# Mutations in a minibinder against an InsH N-terminal domain protein

The target was a transposase InsH N-terminal domain-containing protein from unclassified Chitinophaga.

Target sequence: MSTSDRRIIIATVNWFNEIADANPQIRRLVRYTKAWCDYREFARVDKKMPSGLVLTILVVNNFYSHDRDDIALKETMVNMEYTLSKNFSCGRPTPEQGENLLSSYTNKDYFMKCLSDFISNAKEALKESNGVNACAHWQKNFGDRFPCHLAKNETGNNTATVGLFTGASTNRPWGLKI

Starting binder: MKSIPEEIIREFEEYLKRRIPSFKTPDDVFDAFLDLDFFVESDEELKKYKPEFLKYFDEIVDFFLKKFKK

The predicted pose of the binder on its target:
């Protein structure tokens, strides 16, 4: 890596930290999105998902703010699906704007299908009134790492999975698989 | 206020040792930076550790730049 590479790394980290410091929910949604993509790559090792930088830019550019992370995530993904269906591209924000970070990405159809499936599973989870049933739908997006053993079997508790998203209930429930 | 716990630093360093051989572009370093979020328990911990984490990240970037120098 060259001096130019150092400038790119530092600028990118500074850009994201400034955004995430202003809105911690964005950092959390990036974490959830990356966890989703890690799970999809585990399931299909021959189908690479977009880079963490691309996922970060897509979340930032399509961000939907909500007090509940499960709703914010679902609506952010809905916005992302719409945006990418119109133009499958991702512009580098810093240090030089305009580079399309998806120009050489070869798994567009797989990514868009996975995104559609994510949204469908998230919608089903949000309809559920029982925490265990809602969590089972989220687990389709995140795999066994999503801590459904902590979900409460309570009717009328459609917010039960929110705590599992934020990790407020346990030690590092999102843990890296690699 | 305490610095980042040594256990978190050690776990992240061991993770980086496994990832570094596969790095090809500066964007791979950013991806590894994002993965730190999986090593902390909460937003509160991340915010508490942020000043030390940024110092530590500069050292990681220096290490990567030396690794790829011809």
């Amino acid at each position: 890596m060259s001096t130019s590479d150092r400038r790119i790394i530092i600028a990118t980290v500074n850009w994201f930290n400034e955004i995430a410091d202003a809105n911690p929910q964005i950092r959390r949604l990036v974490r959830y999105t990356k966890a989703w993509c890690d799970y999809r790559e585990f399931a299909r090792v021959d189908k690479k998902m977009p880079s963490g930088l691309v996922l970060t830019i897509l979340v930032v550019n399509n961000f939907y703010s909500h007090d509940r992370d499960d709703i914010a995530l679902k609506e952010t993904m809905v916005n992302m699906e719409y945006t990418l269906s119109k133009n499958f591209s991702c512009g580098r924000p810093t240090p030089e704007q305009g580079e399309n970070l998806l120009s050489s990405y070869t798994n567009k159809d797989y990514f868009m299908k996975c995104l559609s499936d994510f949204i469908s599973n998230a919608k089903e989870a949000l309809k559920e009134s029982n925490g265990v049933n809602a969590c089972a739908h989220w687990q389709k997006n995140f795999g066994d790492r999503f801590p459904c053993h902590l979900a409460k079997n309570e009717t009328g508790n459609n917010t039960a999975t929110v705590g599992l998203f934020t990790g407020a209930s346990t030690n590092r429930p999102w843990g890296l698989k690699i | 206020m305490k610095s980042i716990p040594e256990e978190i630093i050690r776990e992240f360093e061991e993770y980086l040792k496994r990832r570094i051989p596969s790095f090809k572009t500066p964007d791979d370093v950013f991806d590894a930076f994002l993965d730190l979020d999986f090593f902390v328990e909460s937003d509160e911990e991340l915010k508490k550790y942020k000043p030390e984490f940024l110092k530590y990240f500069d050292e990681i970037v220096d290490f990567f730049l030396k690794k790829f120098k011809k």

All structures and binding outcomes were computed rather than measured.

## 1. Position 56

The candidate with Y to A at position 56 looked like a better binder than the starting design in the prediction. Neither side chain, in the binder's third helix, touched the target steadily, so the contacts did not explain the gain. A56 was kept.

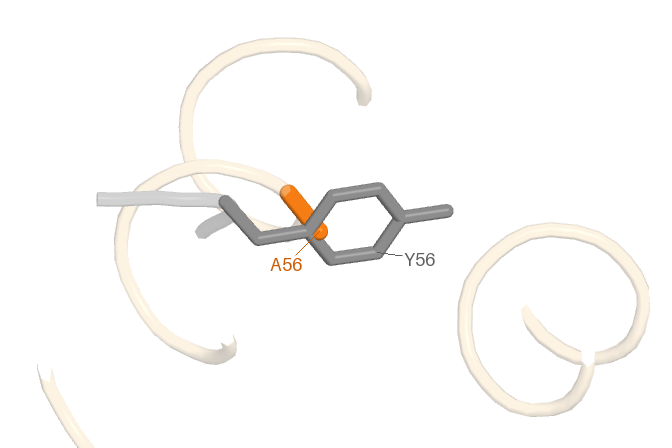
Y to A at position 56, with no target residue near enough to draw; close-ups show old side chains in gray, new ones in orange and target residues in blue. Each close-up shows one of several predicted models, with close polar atoms joined by dashes; the discussion ignores those that don't recur across predictions.

## 2. Positions 41 and 62

With E to P at position 41 and D to N at position 62, predicted binding dropped sharply. Binder E41 had rested against target N171, and D62 had formed a salt bridge with target R6. Both contacts disappeared as the pose shifted. Proline may have disturbed the second helix, and asparagine lacks aspartate's charge, but their effects were not separated. Neither was kept.

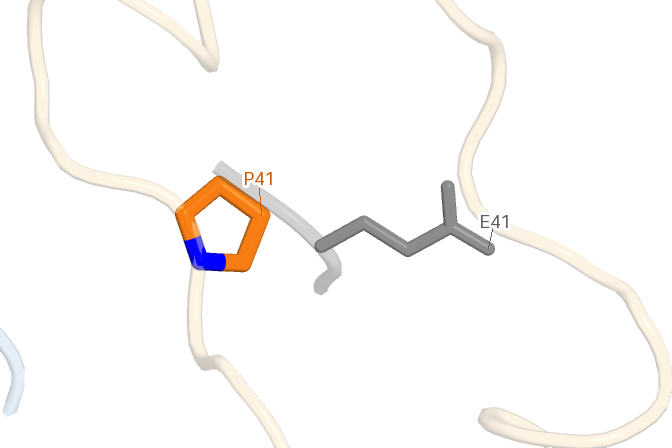
E to P at position 41, with the old binder laid onto the new pose and no target residue near enough to draw.

## 3. Positions 33 and 65

The candidate with F to Y at position 33 and L to V at position 65 was computed to bind better than the best design so far. Binder Y33 retained packing on target V13 and N17, reached F16 and hydrogen-bonded to N17. Binder V65 stayed against target R6. The pose shifted, bringing binder E11 and F12 onto target W174. Both mutations were kept, with neither singled out as the cause.

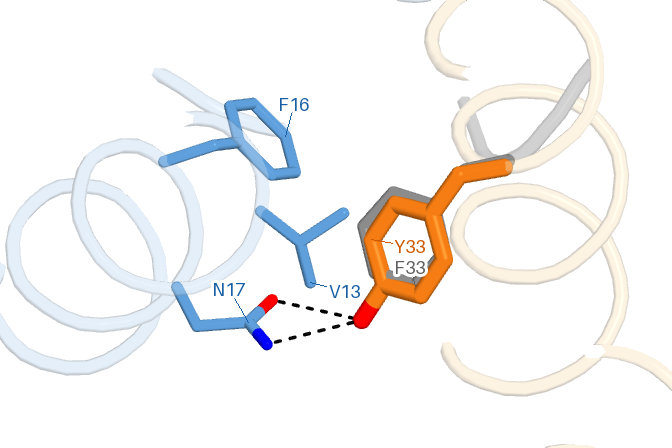
F to Y at position 33, with target V13, F16 and N17.

## 4. Positions 29 and 33

V to A at position 29 with Y to F at position 33 was predicted to leave a much poorer binder. Binder A29 still touched target I9, but F33 held only target V13, and the shifted pose separated binder E11 and F12 from target W174. Reduced packing and the missing hydroxyl could both have contributed. The pair was discarded.

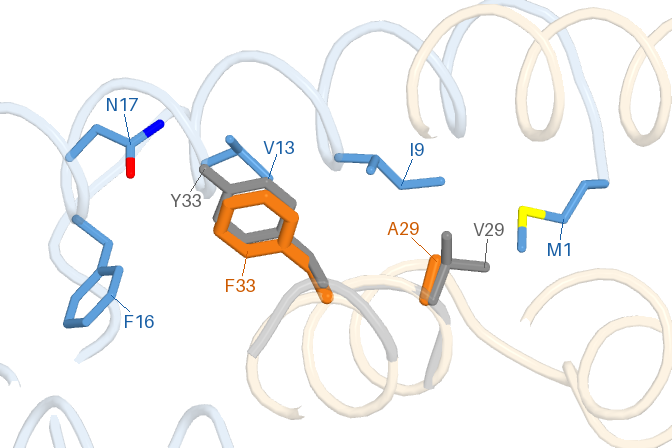
Y to F at position 33 and V to A at position 29, with target M1, I9, V13, F16 and N17.

## 5. Position 39

With F to R at position 39, the binder was expected to bind much as before. Binder F39 had packed on target N171, R172 and W174. Arginine retained only W174, which binder F53 now also reached, perhaps offsetting the losses. F39 stayed.

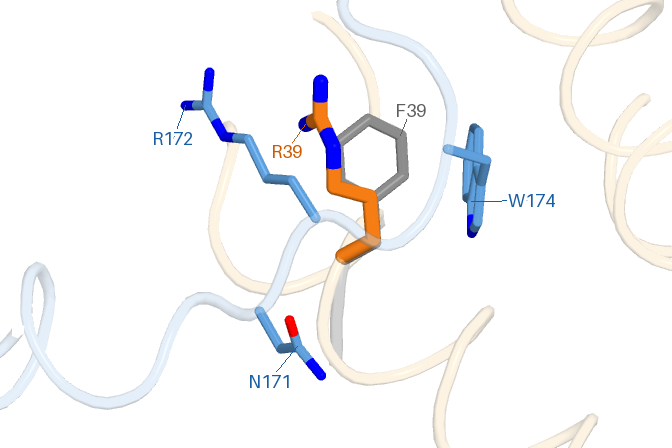
F to R at position 39, with target N171, R172 and W174.

## 6. Position 26

For P to I at position 26, binding was predicted to fall. Isoleucine kept proline's contacts with target D5, I8 and I9 and added M1, but binder F64 lost target I9 and binder E11 lost target W174. The bulkier side chain may have altered how the second helix sat. P26 stayed.

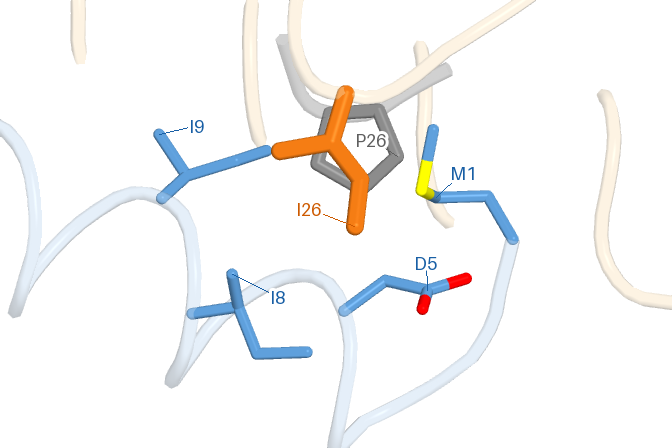
P to I at position 26, with target M1, D5, I8 and I9.

## 7. Position 61

The candidate with V to D at position 61 was modelled as a worse binder than the best design so far. Valine had packed on target R6 and I9. Aspartate gained a salt bridge with R6 but left I9, as did binder F64. Nonpolar cover for target I9 appeared to be worth more than the added charge pair, and V61 stayed.

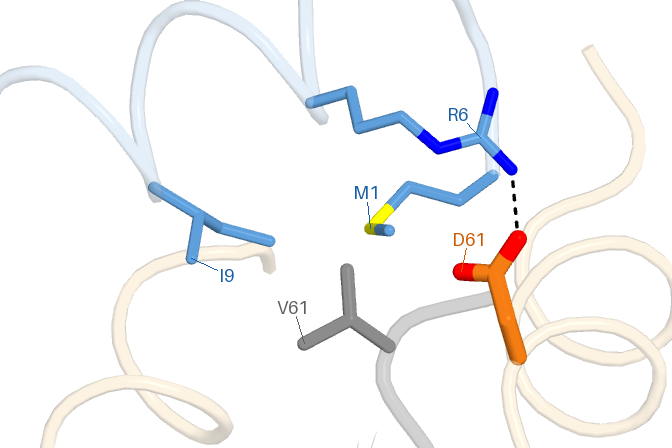
V to D at position 61, with target M1, R6 and I9.

## 8. Positions 25 and 33

With T to S at position 25 and Y to F at position 33, predicted binding went down. Binder loop position 25 made no steady target contact in either form, whereas F33 lost both the packing and the hydrogen bond with target N17. As in candidate 4, this pointed to the tyrosine hydroxyl, though without isolating it. Neither mutation was kept.

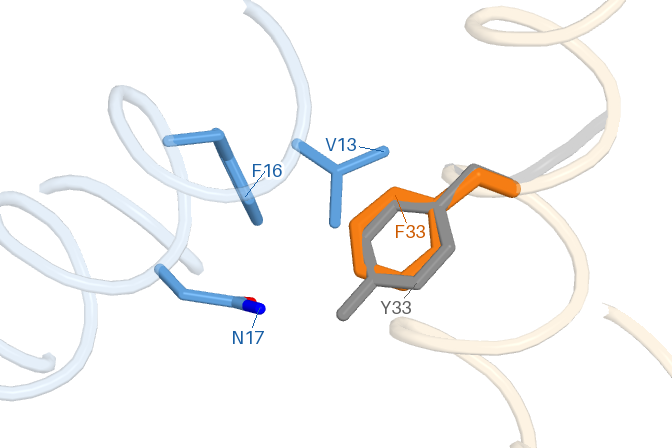
Y to F at position 33, with target V13, F16 and N17.

## 9. Position 39

Against the best design so far, F to L at position 39 gave superior computed binding. Leucine held target N171 and W174 while releasing R172. Like-charge approaches of binder E41 to target D21 and binder K50 to target R27 also disappeared. A smaller nonpolar side chain may have fitted here better than phenylalanine or arginine. L39 was carried forward.

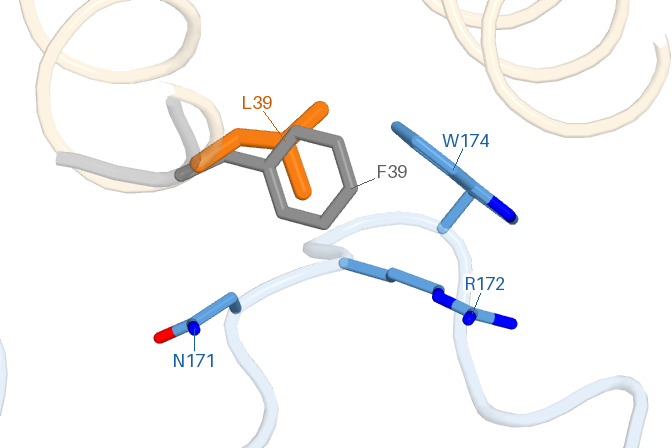
F to L at position 39, with target N171, R172 and W174.

## 10. Positions 3 and 41

S to A at position 3 with E to W at position 41 was predicted to make a poorer binder. Binder position 3 only grazed the target in either form. W41 still packed on target R27 but could not replace glutamate's salt bridge to it, a plausible cost, and several contacts around target N171 and W174 were lost. The pair was discarded.

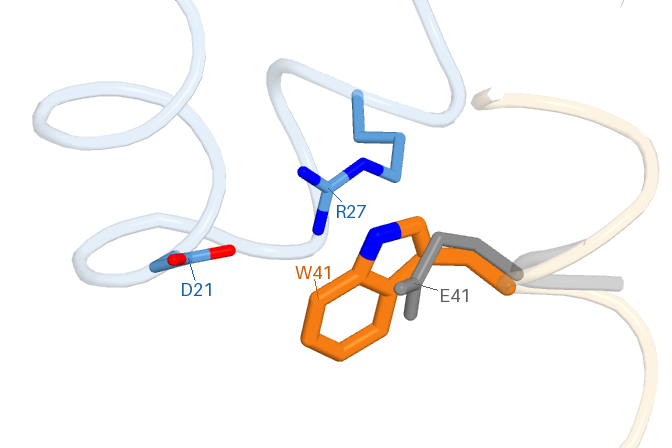
E to W at position 41, with target D21 and R27.

## 11. Position 26

With P to T at position 26, the binder was expected to bind about as well as before. Threonine reproduced proline's packing on target D5, I8 and I9. Alongside the isoleucine result, this suggested that compact size mattered more than the proline ring. P26 was retained.

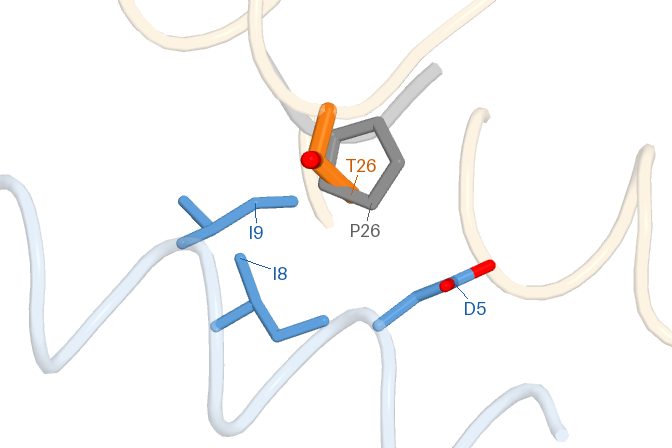
P to T at position 26, with target D5, I8 and I9.

## 12. Positions 11 and 37

For E to K at position 11 with D to P at position 37, predicted binding fell steeply. No reliable pose emerged, so new contacts could not be assigned. Binder E11 had hydrogen-bonded to target W174, and D37 had packed on target F16 and formed a salt bridge with R27. Either charge reversal or a proline within the second helix could have been responsible. Neither was kept.

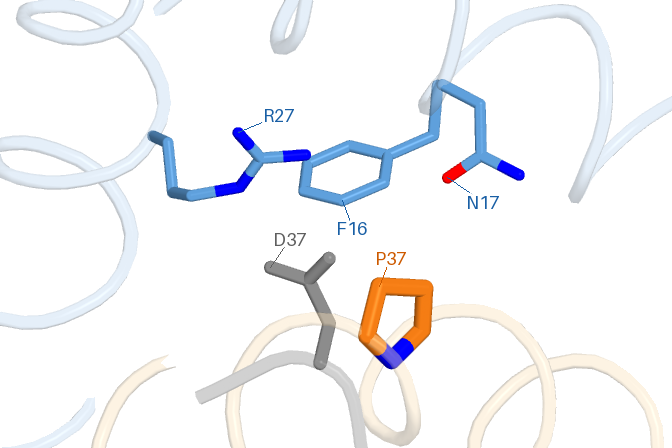
D to P at position 37, laid onto the earlier design's pose, with target F16, N17 and R27.

## 13. Position 37

The candidate with D to E at position 37 looked like a far worse binder in the prediction. Glutamate kept the salt bridge with target R27 and the contact with F16, but no longer packed on R27. Binder I8, E11 and L39 also lost contacts around target N171 and W174. Charge alone seemed insufficient, with side-chain length also mattering. D37 stayed.

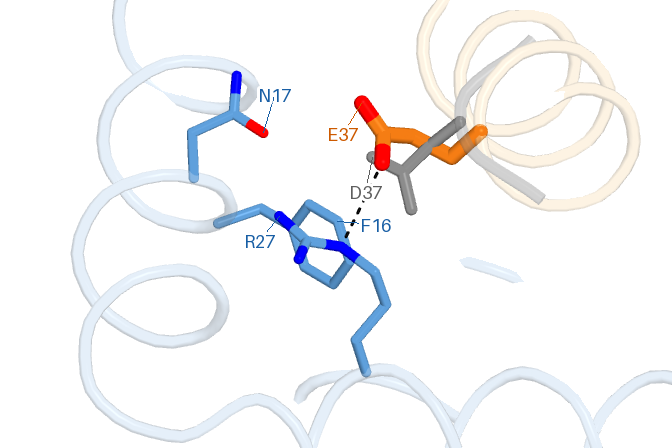
D to E at position 37, with target F16, N17 and R27.

## 14. Positions 50 and 68

With K to R at position 50 and F to S at position 68, predicted binding went up. Both lay in the binder's third helix. R50 brushed target N17, where lysine had made no steady contact, and S68 grazed target D5, where phenylalanine had grazed M1 and D5. Such faint contacts did not explain the gain. Both mutations were carried forward.

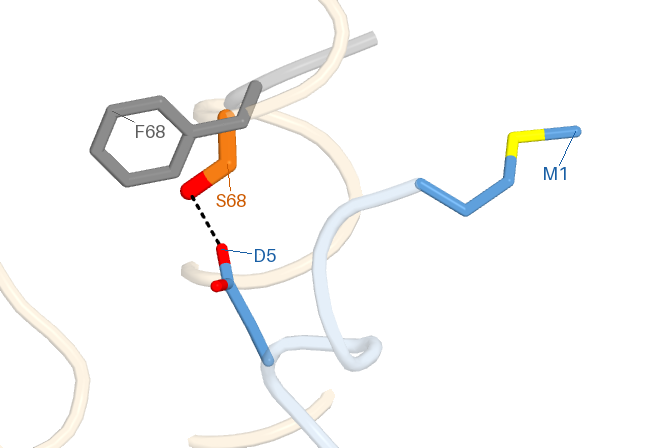
F to S at position 68, with target M1 and D5.

## 15. Position 54

L to E at position 54 gave computed binding about equal to that of the best design so far. Neither side chain touched the target steadily. Elsewhere, binder F57 gained packing on target V13, while binder R50 approached the similarly charged target R27. L54 stayed.

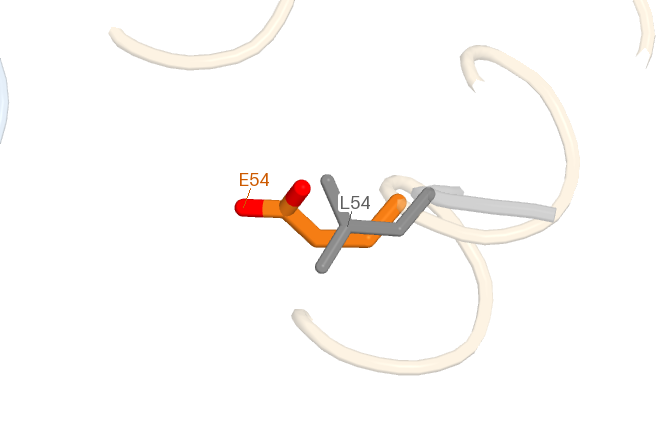
L to E at position 54, with no target residue near enough to draw.

## 16. Positions 2 and 27

K to L at position 2 with D to E at position 27 was predicted to leave binding essentially unchanged. Binder position 2 remained without steady target contact. E27 preserved aspartate's packing on target L53 and salt bridge with R92, so this site, unlike position 37, appeared to tolerate the longer acid. Neither mutation was adopted.

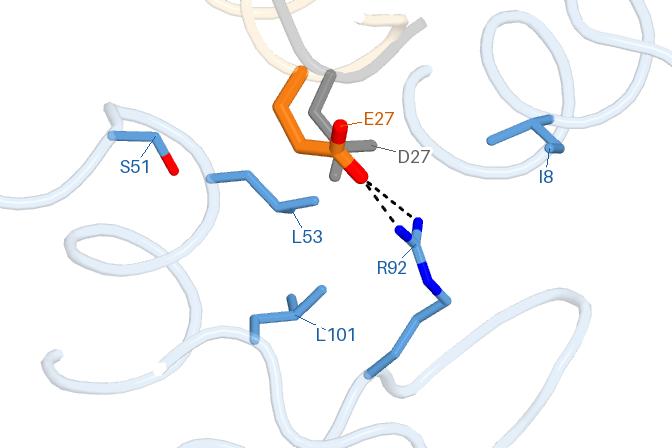
D to E at position 27, with target I8, S51, L53, R92 and L101.

## 17. Positions 50 and 62

With R to Q at position 50 and D to L at position 62, the binder was expected to bind less strongly. Binder Q50 lost the faint contact with target N17, and L62 only grazed target R6. The missing salt bridge to R6, also lost in candidate 2, was the likelier cause but was not tested alone. The pair was discarded.

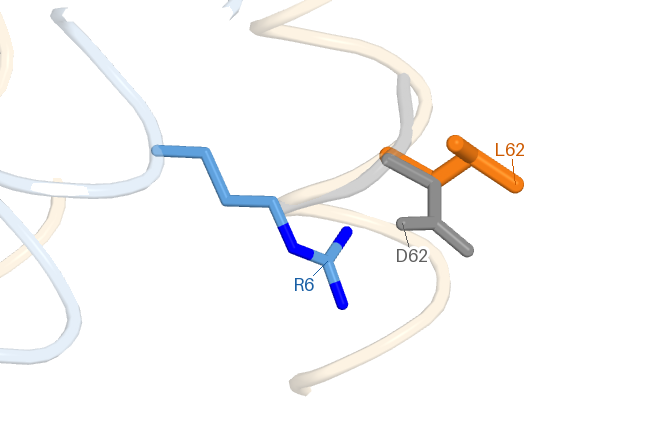
D to L at position 62, with target R6.

## 18. Position 30

For F to P at position 30, binding was predicted to fall sharply. Binder F30 had spanned target T12, V13, F16 and L53, whereas proline reached only I9 and T12. The pose shifted, and binder D31 lost its hydrogen bond to the target G52 backbone. Proline probably both left a hydrophobic gap and distorted the helix. F30 stayed.

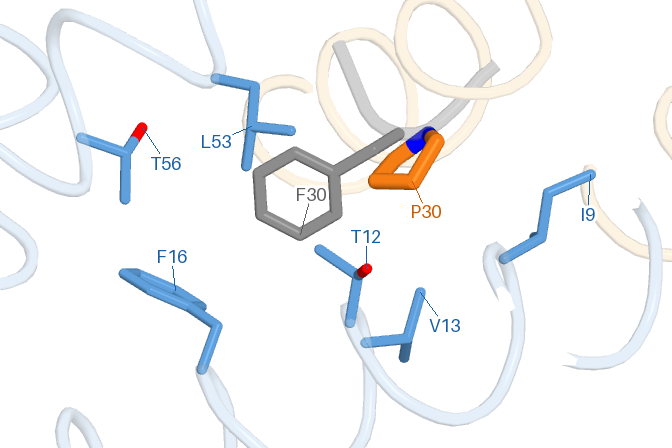
F to P at position 30, with target I9, T12, V13, F16, L53 and T56.

## The final design and the target's preferences

Candidate 14 was the best overall, with a confidently modelled interface and far better predicted binding than the start. It carried Y33, L39, R50, A56, V65 and S68.

Final binder: MKSIPEEIIREFEEYLKRRIPSFKTPDDVFDAYLDLDFLVESDEELKKYRPEFLKAFDEIVDFFVKKSKK

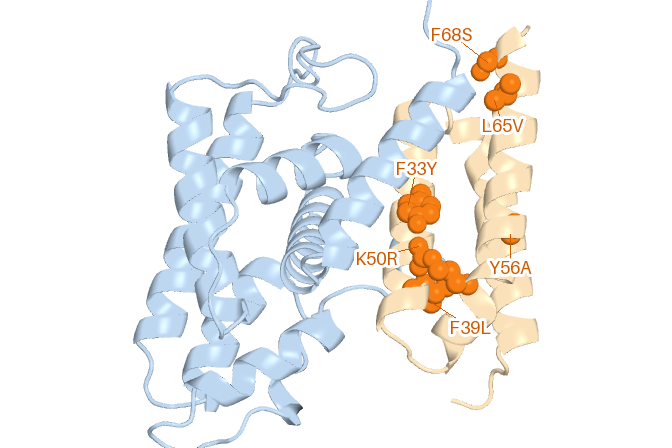
The final complex, with the target in pale blue, the binder in pale orange and side chains that differ from the start as orange spheres.

The predictions favored an intact second helix carrying most of the interface. It placed F30 against target T12, V13, F16 and L53, Y33 within hydrogen-bonding reach of target N17, and a compact proline or threonine at position 26 beside target I8 and I9. Leucine was preferred at binder position 39, next to target W174, which the binder's first helix also contacted. In the third helix, nonpolar V61 covered target I9.

Around this packing, the favored designs paired binder acids with target arginines: E11 with R172, D27 or E27 with R92, D37 and E41 with R27, and D62 with R6. The predictions argued against lengthening D37, enlarging position 26 or putting an acid at position 61. Candidates that removed the Y33 hydroxyl, replaced the acids at positions 41 or 62, or placed proline at 30, 37 or 41 also fared worse, although most of these changes were tested only in pairs.